# Substitutions in a nanobody against a Stygiolobus DUF5751 protein

The target is a DUF5751 domain-containing protein from Stygiolobus, possibly a single domain of it: MKALLVLVAMKDENLEKTFRKVFADVRSSGSKKAFINVISEQPFHKVVDYIREPMLDNIDIGYELFLWKRDDIAKVVEENSKKEFDGVLLYCDSENRVLIEKLFSQLPNNIRANLLKDNCRNPSV

The starting nanobody, numbered sequentially rather than by an antibody scheme, is: QVQLVESGGGLVQVGGSLRLSCVVSGSISSTAWLGWYRQAPGKRREMVADILNPGITIYAGSVKGRFTISRDNAKKTSYLQMNNVKPEDTGVYYCRLDDGGDYWGQGTQVTVSS

Folding the sequences together gives this model.
């Protein structure tokens, strides 16, 4: 069983809701492992505070979560380009869309070809 | 009632390895988070790693691939394995327990020398 790459860049107030969607999407993919990369300018303990409850509700799924600053895009690309993934999931708000699109475009073709969900587009509702 | 005692800090050469341990006295919920934070001189304390169980971990991206957090619930112990250490890893490392309460150890110094 292979892993998913998850990229998240959201305002703080939307992180809890977004992570509940992430976990639902991971479950529907059939994967039991996710490498989740969150890009934020907030102190990391505040990011964790927003996502703790969704993570507690989904303890049956294996996650490795990595917290990054916006200046770390090149490092995010470098570290994840060394791995193989069965799928990629993207989550962002409008403020962070350009950031996530830039990051994703710099990943190798074999990773980009496995885009399963792009939740960076303006939602219809 | 809950006390956290860190150990394993010290001097380590750039590129070297060090293992920190945190023993928790008292009861630990299986849903409690055990974490490691660090504070460099003149900087704010920052999260390094956090673990709920062997399958759920959180890391600062700056330590990805170099540090590993783990826990042994039978021994009430959290571990931080630090590999390929860098000068920027220098600081006081604090153990944290978050079970609805918020508990901290007194810290252990890690100094990375060239």
């Amino acid at each position: 069983m292979k892993a998913l790459l998850v990229l998240v860049a959201m305002k703080d107030e939307n992180l809890e809701k977004t992570f509940r969607k992430v976990f639902a999407d991971v479950r529907s993919s059939g994967s039991k492992k996710a490498f989740i990369n969150v890009i934020s300018e907030q102190p990391f303990h505040k990011v964790v505070d927003y996502i703790r409850e969704p993570m507690l509700d989904n303890i049956d799924i294996g996650y490795e979560l990595f917290l990054w600053k916006r200046d770390d895009i090149a490092k995010v690309v470098e570290e994840n380009s060394k791995k193989e993934f069965d799928g990629v999931l993207l989550y962002c708000d409008s403020e962070n869309r350009v950031l996530i699109e830039k990051l994703f475009s710099q990943l190798p073709n074999n990773i980009r070809a496995n885009l399963l969900k792009d939740n960076c587009r303006n939602p219809s509702v | 009632q809950v006390q956290l005692v860190e150990s394993g800090g010290g001097l380590v050469q750039v590129g070297g390895s060090l293992r920190l341990s945190c023993v928790v006295s008292g009861s630990i919920s299986s849903t409690a988070w055990l974490g490691w934070y660090r504070q460099a001189p003149g900087k704010r304390r920052e999260m390094v790693a956090d673990i709920l169980n062997p399958g759920i971990t959180i890391y600062a991206g700056s330590v990805k691939g170099r540090f590993t957090i783990s826990r042994d619930n039978a021994k009430k112990t959290s571990y931080l394995q630090m590999n390929n250490v860098k000068p920027e890893d220098t600081g006081v490392y604090y153990c944290r327990l978050d079970d609805g309460g918020d508990y901290w150890g007194q810290g252990t110094q890690v100094t990375v020398s060239s």

Every structure and binding effect described here is computed, not measured.

1. The nanobody substitution Asn53Val, in CDR2, is predicted to leave binding about the same. Neither the polar asparagine nor the nonpolar valine keeps a lasting contact with the target. A salt bridge between nanobody Asp50 and target Arg52 disappears at no evident cost, which suggests that little depends on it. The starting design remains the current lead.

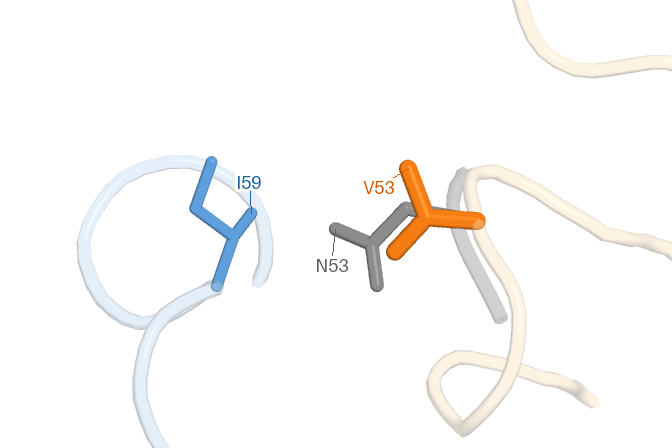
Asn53Val is shown near target Ile59, with the old side chain in gray, the new one in orange and target residues in blue. Only one of the repeated predictions is pictured each time, with dashes for its possible hydrogen bonds; only those that persist from model to model count as bonds in the text.

2. Gly55Thr, also in CDR2, is predicted to weaken binding. Glycine and threonine both form a backbone hydrogen bond with Tyr63, on a strand of the target, so the contacts do not explain the loss. One possibility is that threonine, which branches right next to the backbone, fits poorly here and adds no interaction to compensate. Gly55 stays.

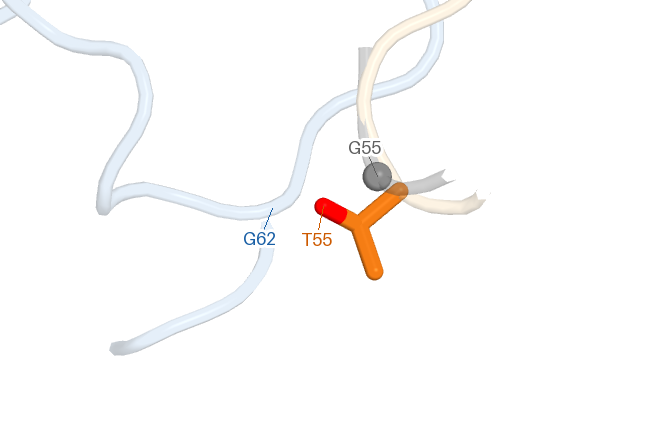
Gly55Thr is shown with target Gly62.

3. Trp33Phe, in CDR1, is favored by the calculation. Both rings rest against Arg52 and Met55 on a target helix, whose long side chains offer nonpolar surface, and the smaller ring may simply fit better. Elsewhere, nanobody Asp50 loses its salt bridge to target Arg52. Two potentially repulsive pairings also disappear, nanobody Arg96 with target Arg52 and nanobody Lys64 with target Lys83, which could contribute to the gain. This mutant becomes the current lead.

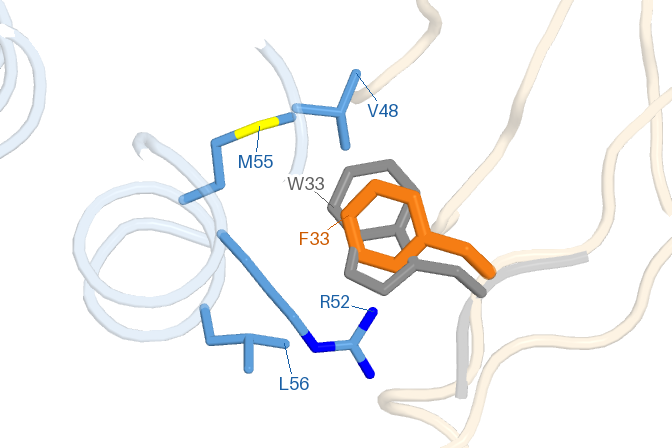
Trp33Phe is shown with target Val48, Arg52, Met55 and Leu56.

4. With Ile56Met in CDR2, the nanobody is predicted to bind worse. Isoleucine lies against target Ile59 and Tyr63, and methionine keeps these partners while also reaching target Met55. The wider reach brings no benefit, perhaps because a long, flexible side chain gives up more freedom when it settles into place. The current lead keeps Ile56.

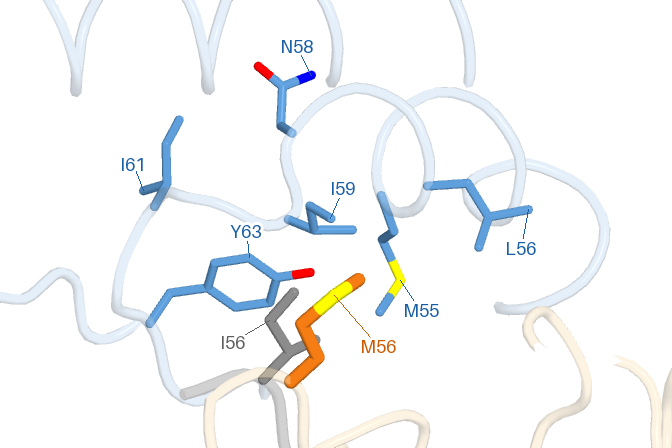
Ile56Met is shown with nearby target residues, including Met55, Ile59 and Tyr63.

5. Phe33Tyr is predicted to be damaging. The tyrosine hydrogen-bonds to target Arg52 and still leans on it, but loses the contact that phenylalanine has with target Met55. Nanobody Glu46 gains a salt bridge to target Lys69, while nanobody Thr57 loses its backbone hydrogen bond with target Leu65. The added hydroxyl seems to shift the binder, trading nonpolar contact and strand pairing for polar interactions that are worth less. Phe33 is retained.

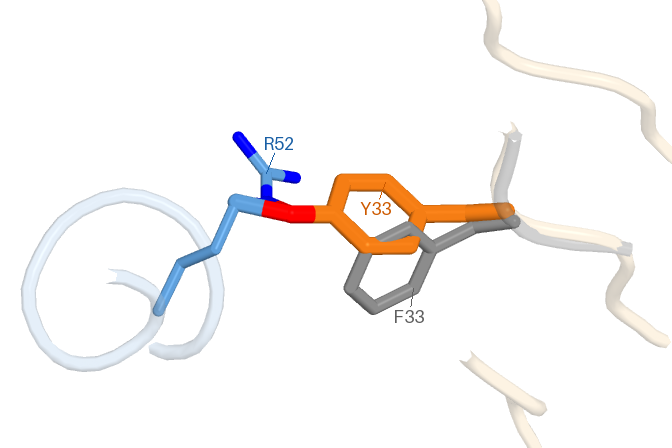
Phe33Tyr is shown with target Arg52, with the old binder superimposed on the new pose.

6. Tyr59Glu, in CDR2, is disfavored by the calculation. Either residue forms backbone hydrogen bonds with target Leu65 and Leu67 and lies against target Phe66. Since these contacts survive, the cause may be the new negative charge, which sits beside an aromatic ring and near the target's acidic Glu64. The substitution is dropped.

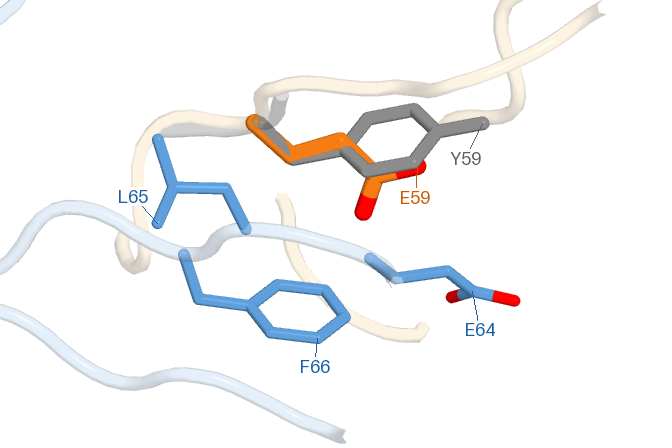
Tyr59Glu is shown with target Glu64, Leu65 and Phe66.

7. Tyr59Ser is predicted to be tolerated, with no clear gain or loss. Serine preserves the backbone bonds to target Leu65 and Leu67 and still touches target Phe66. That such a small residue can stand in for tyrosine suggests that the backbone does much of the work here. It also fits the idea that glutamate's trouble is its charge rather than the missing ring. The current lead keeps Tyr59.

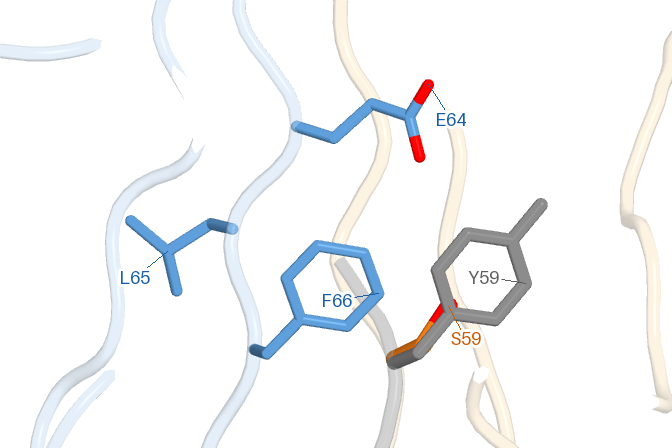
Tyr59Ser is shown with target Glu64, Leu65 and Phe66.

8. Thr31Asn in CDR1 and Gly55Arg in CDR2 are together predicted to strengthen binding. Nanobody Thr31 only grazes target Arg52 and Leu56, whereas Asn31 settles against that leucine. Nanobody Arg55 keeps the backbone bond to target Tyr63 and adds a hydrogen bond to the backbone of Ile59, in a target loop. Nanobody Thr57 also gains a backbone bond with target Tyr63, reinforcing the strand pairing. The benefit cannot be assigned to either substitution alone, and both pass into the current lead.

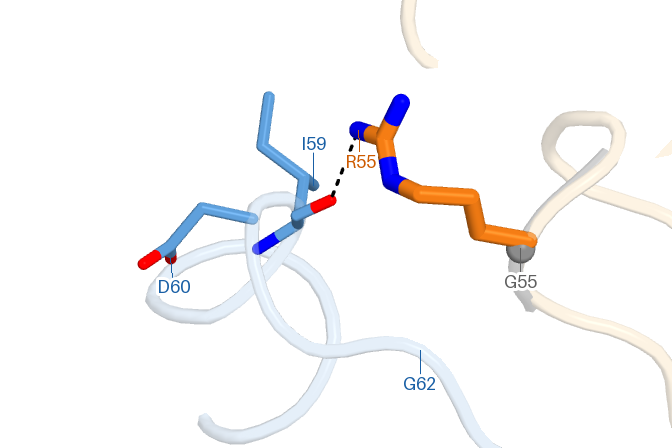
Gly55Arg is shown with target Ile59, Asp60 and Gly62.

9. Gly100Asp, in CDR3, makes no appreciable difference to predicted binding. The glycine just brushes target Arg52, and the aspartate has no persistent partner on the target. An acid might be expected to pair with that arginine, but no such salt bridge forms in the model. The current lead is unchanged.

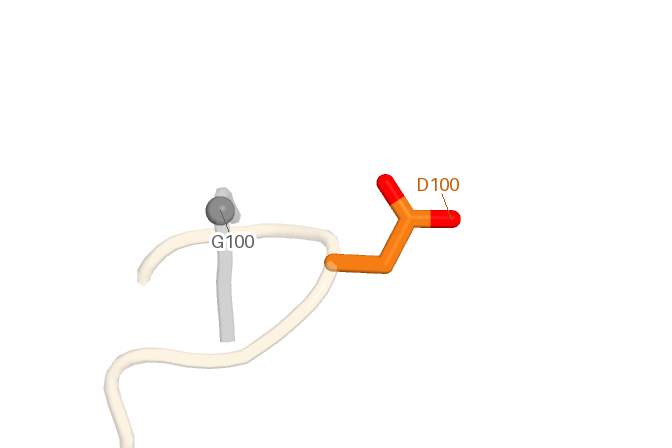
Gly100Asp is shown with the old binder superimposed on the new pose and no target residue near enough to draw.

10. The double mutant Asn53Ser and Arg55Leu is predicted to bind about as well as the current lead. Nanobody position 53 makes only glancing contact with target Ile59, before and after. Leucine at nanobody position 55 gives up the arginine's hydrogen bond to the backbone of target Ile59 and rests against target Asp60, while the backbone bond to target Tyr63 holds. The positive charge therefore looks dispensable, at least alongside Ser53. Neither substitution is kept.

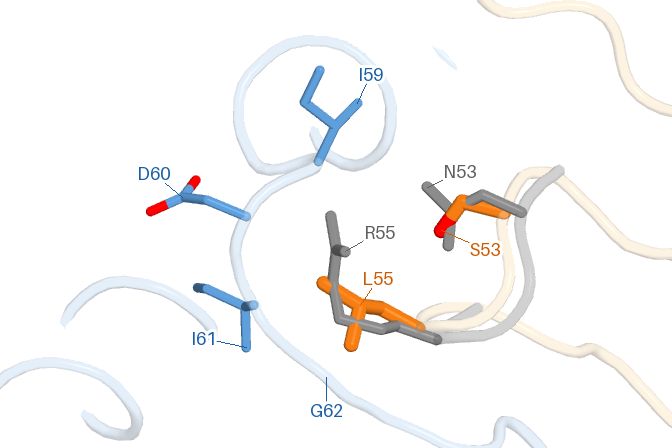
Arg55Leu and Asn53Ser are shown with target Ile59, Asp60, Ile61 and Gly62.

11. Phe33Ala is predicted to weaken binding severely. Alanine hardly reaches target Arg52 and loses target Met55 altogether. The effects spread: nanobody Asn31 and Leu52 both leave target Leu56, and nanobody Arg55 loses its bond to the backbone of target Ile59. New contacts from nanobody Glu46 to target Phe44 and from nanobody Ile56 to target Met55 do not make up for this. The ring appears both to cover the helix and to hold its neighbors in position, and it stays in the current lead.

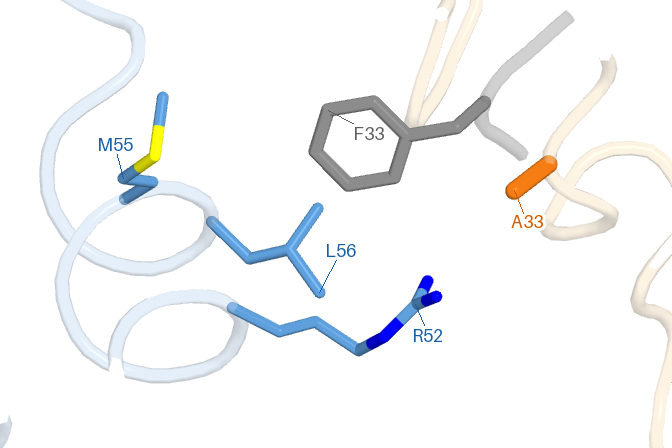
Phe33Ala is shown with target Arg52, Met55 and Leu56.

12. Asn31Lys is predicted to be neutral for binding. Lysine lies against target Leu56 just as asparagine does, presumably using the hydrocarbon part of its side chain. The position seems to accept polar residues of different length and charge. Asn31 is retained.

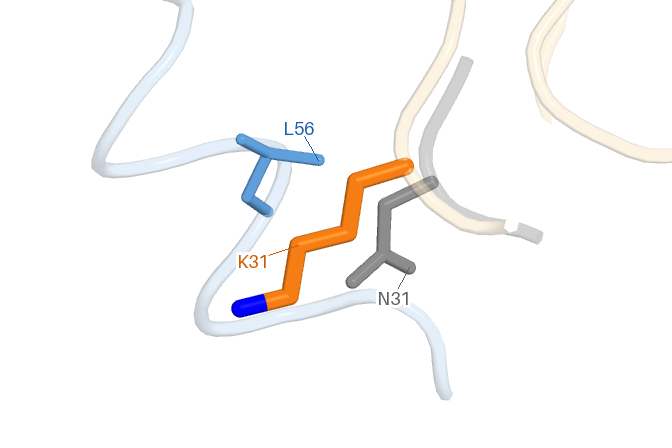
Asn31Lys is shown with target Leu56.

13. Ile58Tyr, in CDR2, is strongly disfavored by the calculation. Isoleucine nestles among target Val48 and Met55 from the helix and target Leu65 and Leu67 from the strand. With tyrosine, the complex cannot be modelled reliably, so no new contacts can be described. The likely explanation is that a large ring with a polar tip does not fit this hydrophobic pocket. The current lead keeps Ile58.

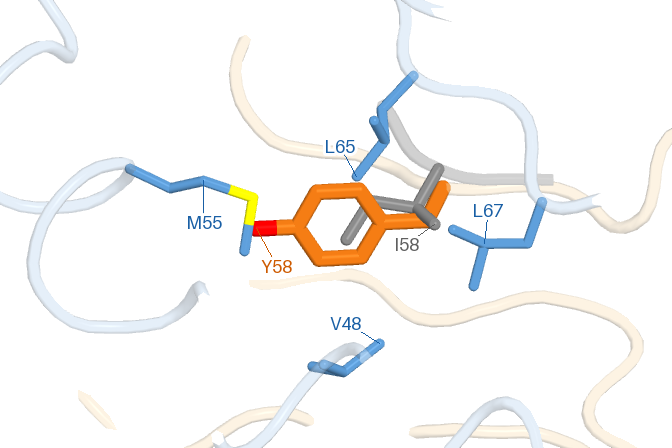
Ile58Tyr is shown with target Val48, Met55, Leu65 and Leu67.

14. Combining Tyr59Phe with Asp98Ser, in CDR3, is predicted to be damaging. Phenylalanine keeps the tyrosine's contacts with target Leu65, Phe66 and Leu67. Serine replaces the salt bridge from nanobody Asp98 to target Arg52 with hydrogen bonds, and removes a negative charge near target Asp49. Nanobody Arg55 also gains contact with target Asp60, including a hydrogen bond to its backbone. The lost salt bridge is a plausible cause, but the missing tyrosine hydroxyl cannot be excluded. Both substitutions are dropped.

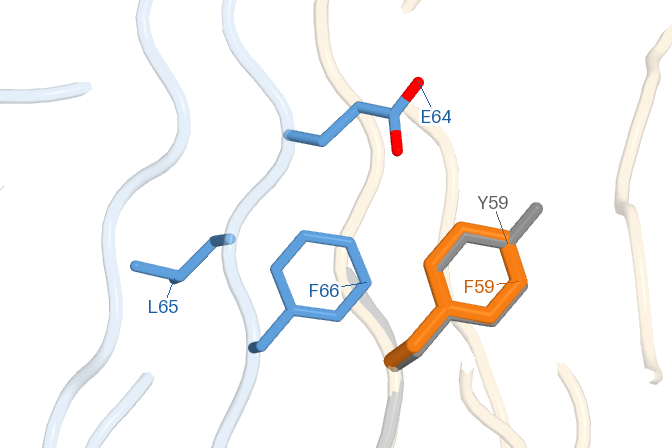
Tyr59Phe is shown with target Glu64, Leu65 and Phe66.

15. Gly100Lys is predicted to be advantageous. The glycine's faint contact with target Arg52 goes, and lysine makes no lasting contact of its own, so nothing at this position directly explains the gain. Elsewhere, nanobody Leu52 now touches target Met55, and nanobody Asn31 moves from target Leu56 to target Ile59. The effect may be indirect, through a small adjustment in how the loops sit. This mutant becomes the current lead.

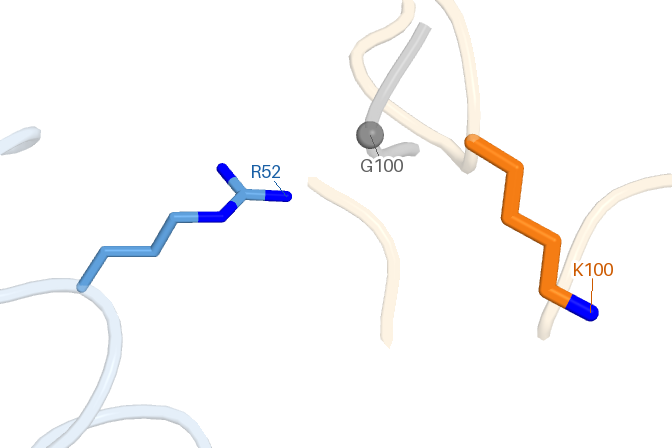
Gly100Lys is shown with target Arg52.

16. Ile56Asp is predicted to be tolerated, leaving binding much as it was. Aspartate loses the isoleucine's contact with target Ile59 but keeps target Tyr63. It also lies against target Asp60 and Ile61 and hydrogen-bonds to the backbone from Asp60 to Gly62. Nanobody Arg55 gains bonds to the backbone of target Lys32 and Asp60, while nanobody Asn53 loses one to that of target Ile59. Nanobody Met47 shifts from target Phe44 and Val48 to Leu67. The new polar contacts seem to balance the losses, and Ile56 stays.

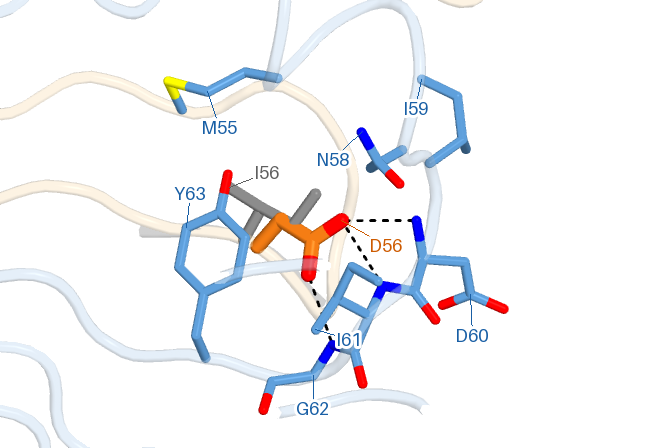
Ile56Asp is shown with nearby target residues, including Ile59, Asp60, Ile61, Gly62 and Tyr63.

17. With Phe33Ile and Lys100Arg, the nanobody is predicted to bind much worse. Isoleucine touches target Arg52 but not Met55, and arginine, like the lysine before it, has no regular target partner. Nanobody Asn31 moves from target Ile59 to Arg52 and Leu56, nanobody Met47 trades target Val48 for Leu67, and nanobody Asn53 loses its bond to the backbone of target Ile59. The two substitutions are not separated, but position 33 is the likelier cause, since tyrosine and alanine there also lose target Met55 and fare poorly. Neither is carried forward.

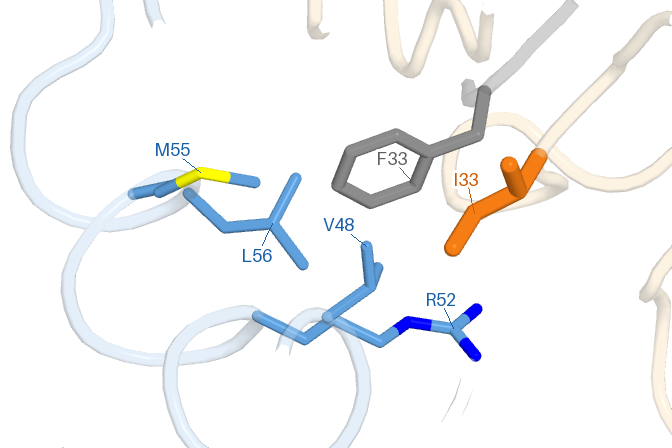
Phe33Ile is shown with target Val48, Arg52, Met55 and Leu56.

18. The pair Ile56Lys and Tyr59Ile is heavily disfavored by the calculation. Lysine keeps contact with target Ile59 and Tyr63 and adds hydrogen bonds to the backbone of target Ile59 and Ile61. The new isoleucine preserves the contacts with target Leu65, Phe66 and Leu67. However, nanobody Asn31 slips from target Ile59 toward Arg52 and Leu56, nanobody Leu52 leaves target Met55, and nanobody Asn53 loses its bond to the target backbone. Nanobody Asp98 also comes near the like-charged target Asp49. These shifts may contribute, but they neither clearly explain so large a loss nor single out a substitution. The current lead stands.

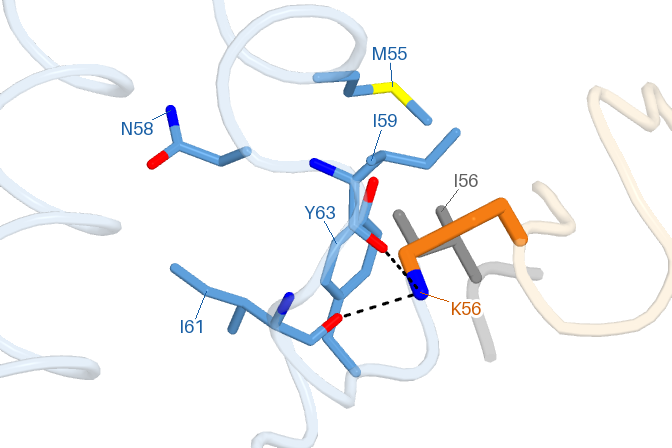
Ile56Lys is shown with nearby target residues, including Ile59, Ile61 and Tyr63.

19. Ile56Pro is predicted to weaken binding. Proline keeps contact with target Tyr63 but loses target Ile59, and it lacks the compensating hydrogen bonds that aspartate makes. Nanobody Asn31 and Asn53 also let go of target Ile59, with Asn31 moving to target Leu56. Nanobody Leu52 leaves target Met55, and nanobody Asp98 approaches target Asp49. The rigid proline ring may also strain a backbone whose neighbors on both sides pair with the target strand. Ile56 is retained.

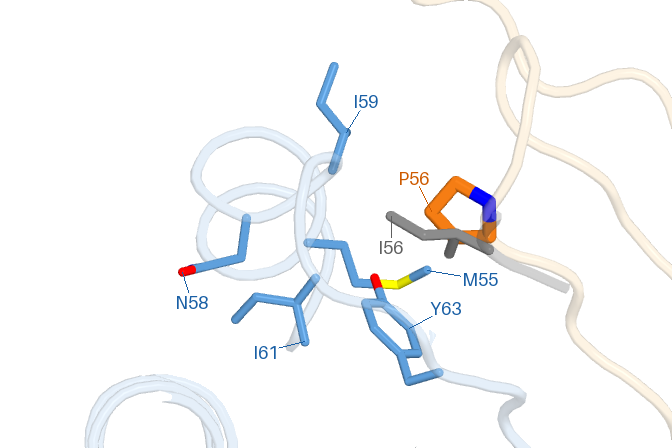
Ile56Pro is shown with nearby target residues, including Met55, Ile59 and Tyr63.

The best design overall is mutant 15, which carries Thr31Asn, Trp33Phe, Gly55Arg and Gly100Lys. It is predicted to bind far better than the starting nanobody, and its interface is modelled with confidence. Its sequence is: QVQLVESGGGLVQVGGSLRLSCVVSGSISSNAFLGWYRQAPGKRREMVADILNPRITIYAGSVKGRFTISRDNAKKTSYLQMNNVKPEDTGVYYCRLDDKGDYWGQGTQVTVSS

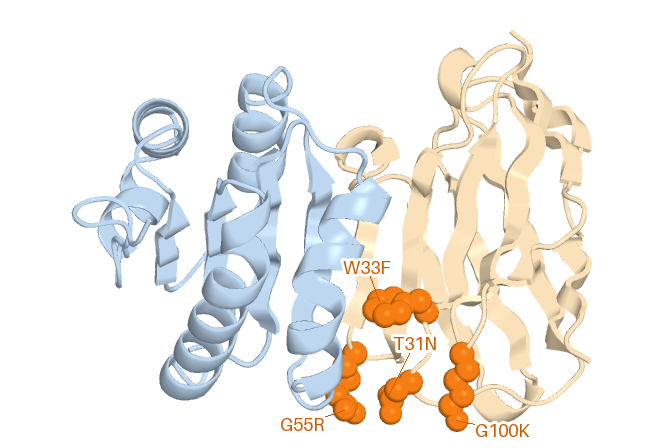
The final complex is shown with the target in pale blue, the nanobody in pale orange and the side chains that differ from the start as orange spheres.

Against this target, the predictions favor a binder that pairs with the strand from Tyr63 to Leu67 while covering the neighboring helix. Nanobody residues 55, 57, 59 and 61 supply the backbone hydrogen bonds. Nanobody Ile58 fills the pocket between strand and helix, which appears to need a compact hydrophobic side chain. Phenylalanine is the best residue tried at nanobody position 33, where it spans target Arg52 and Met55. Nanobody Asp98 offers that arginine a salt bridge that is probably worth keeping. Framework residues Tyr37, Met47, Ala60 and Lys64 extend the interface, though their importance is untested.

The calculations allow more choice elsewhere in the nanobody. Position 31 accepts asparagine or lysine, and position 55 accepts arginine or leucine in the combinations tried. Position 56 takes either isoleucine for nonpolar contact or aspartate for bonds to the target backbone, and position 59 takes tyrosine or serine. Lysine is favored at position 100, apparently indirectly.

The predictions argue most strongly against tyrosine at nanobody position 58 and alanine at 33. They also disfavor tyrosine at 33, threonine at 55, methionine or proline at 56 and glutamate at 59, as well as the pairings of Ile33 with Arg100, Lys56 with Ile59, and Phe59 with Ser98. Added hydrogen bonds alone are no assurance of better predicted binding, especially when they come at the expense of the strand pairing or the contact with target Met55.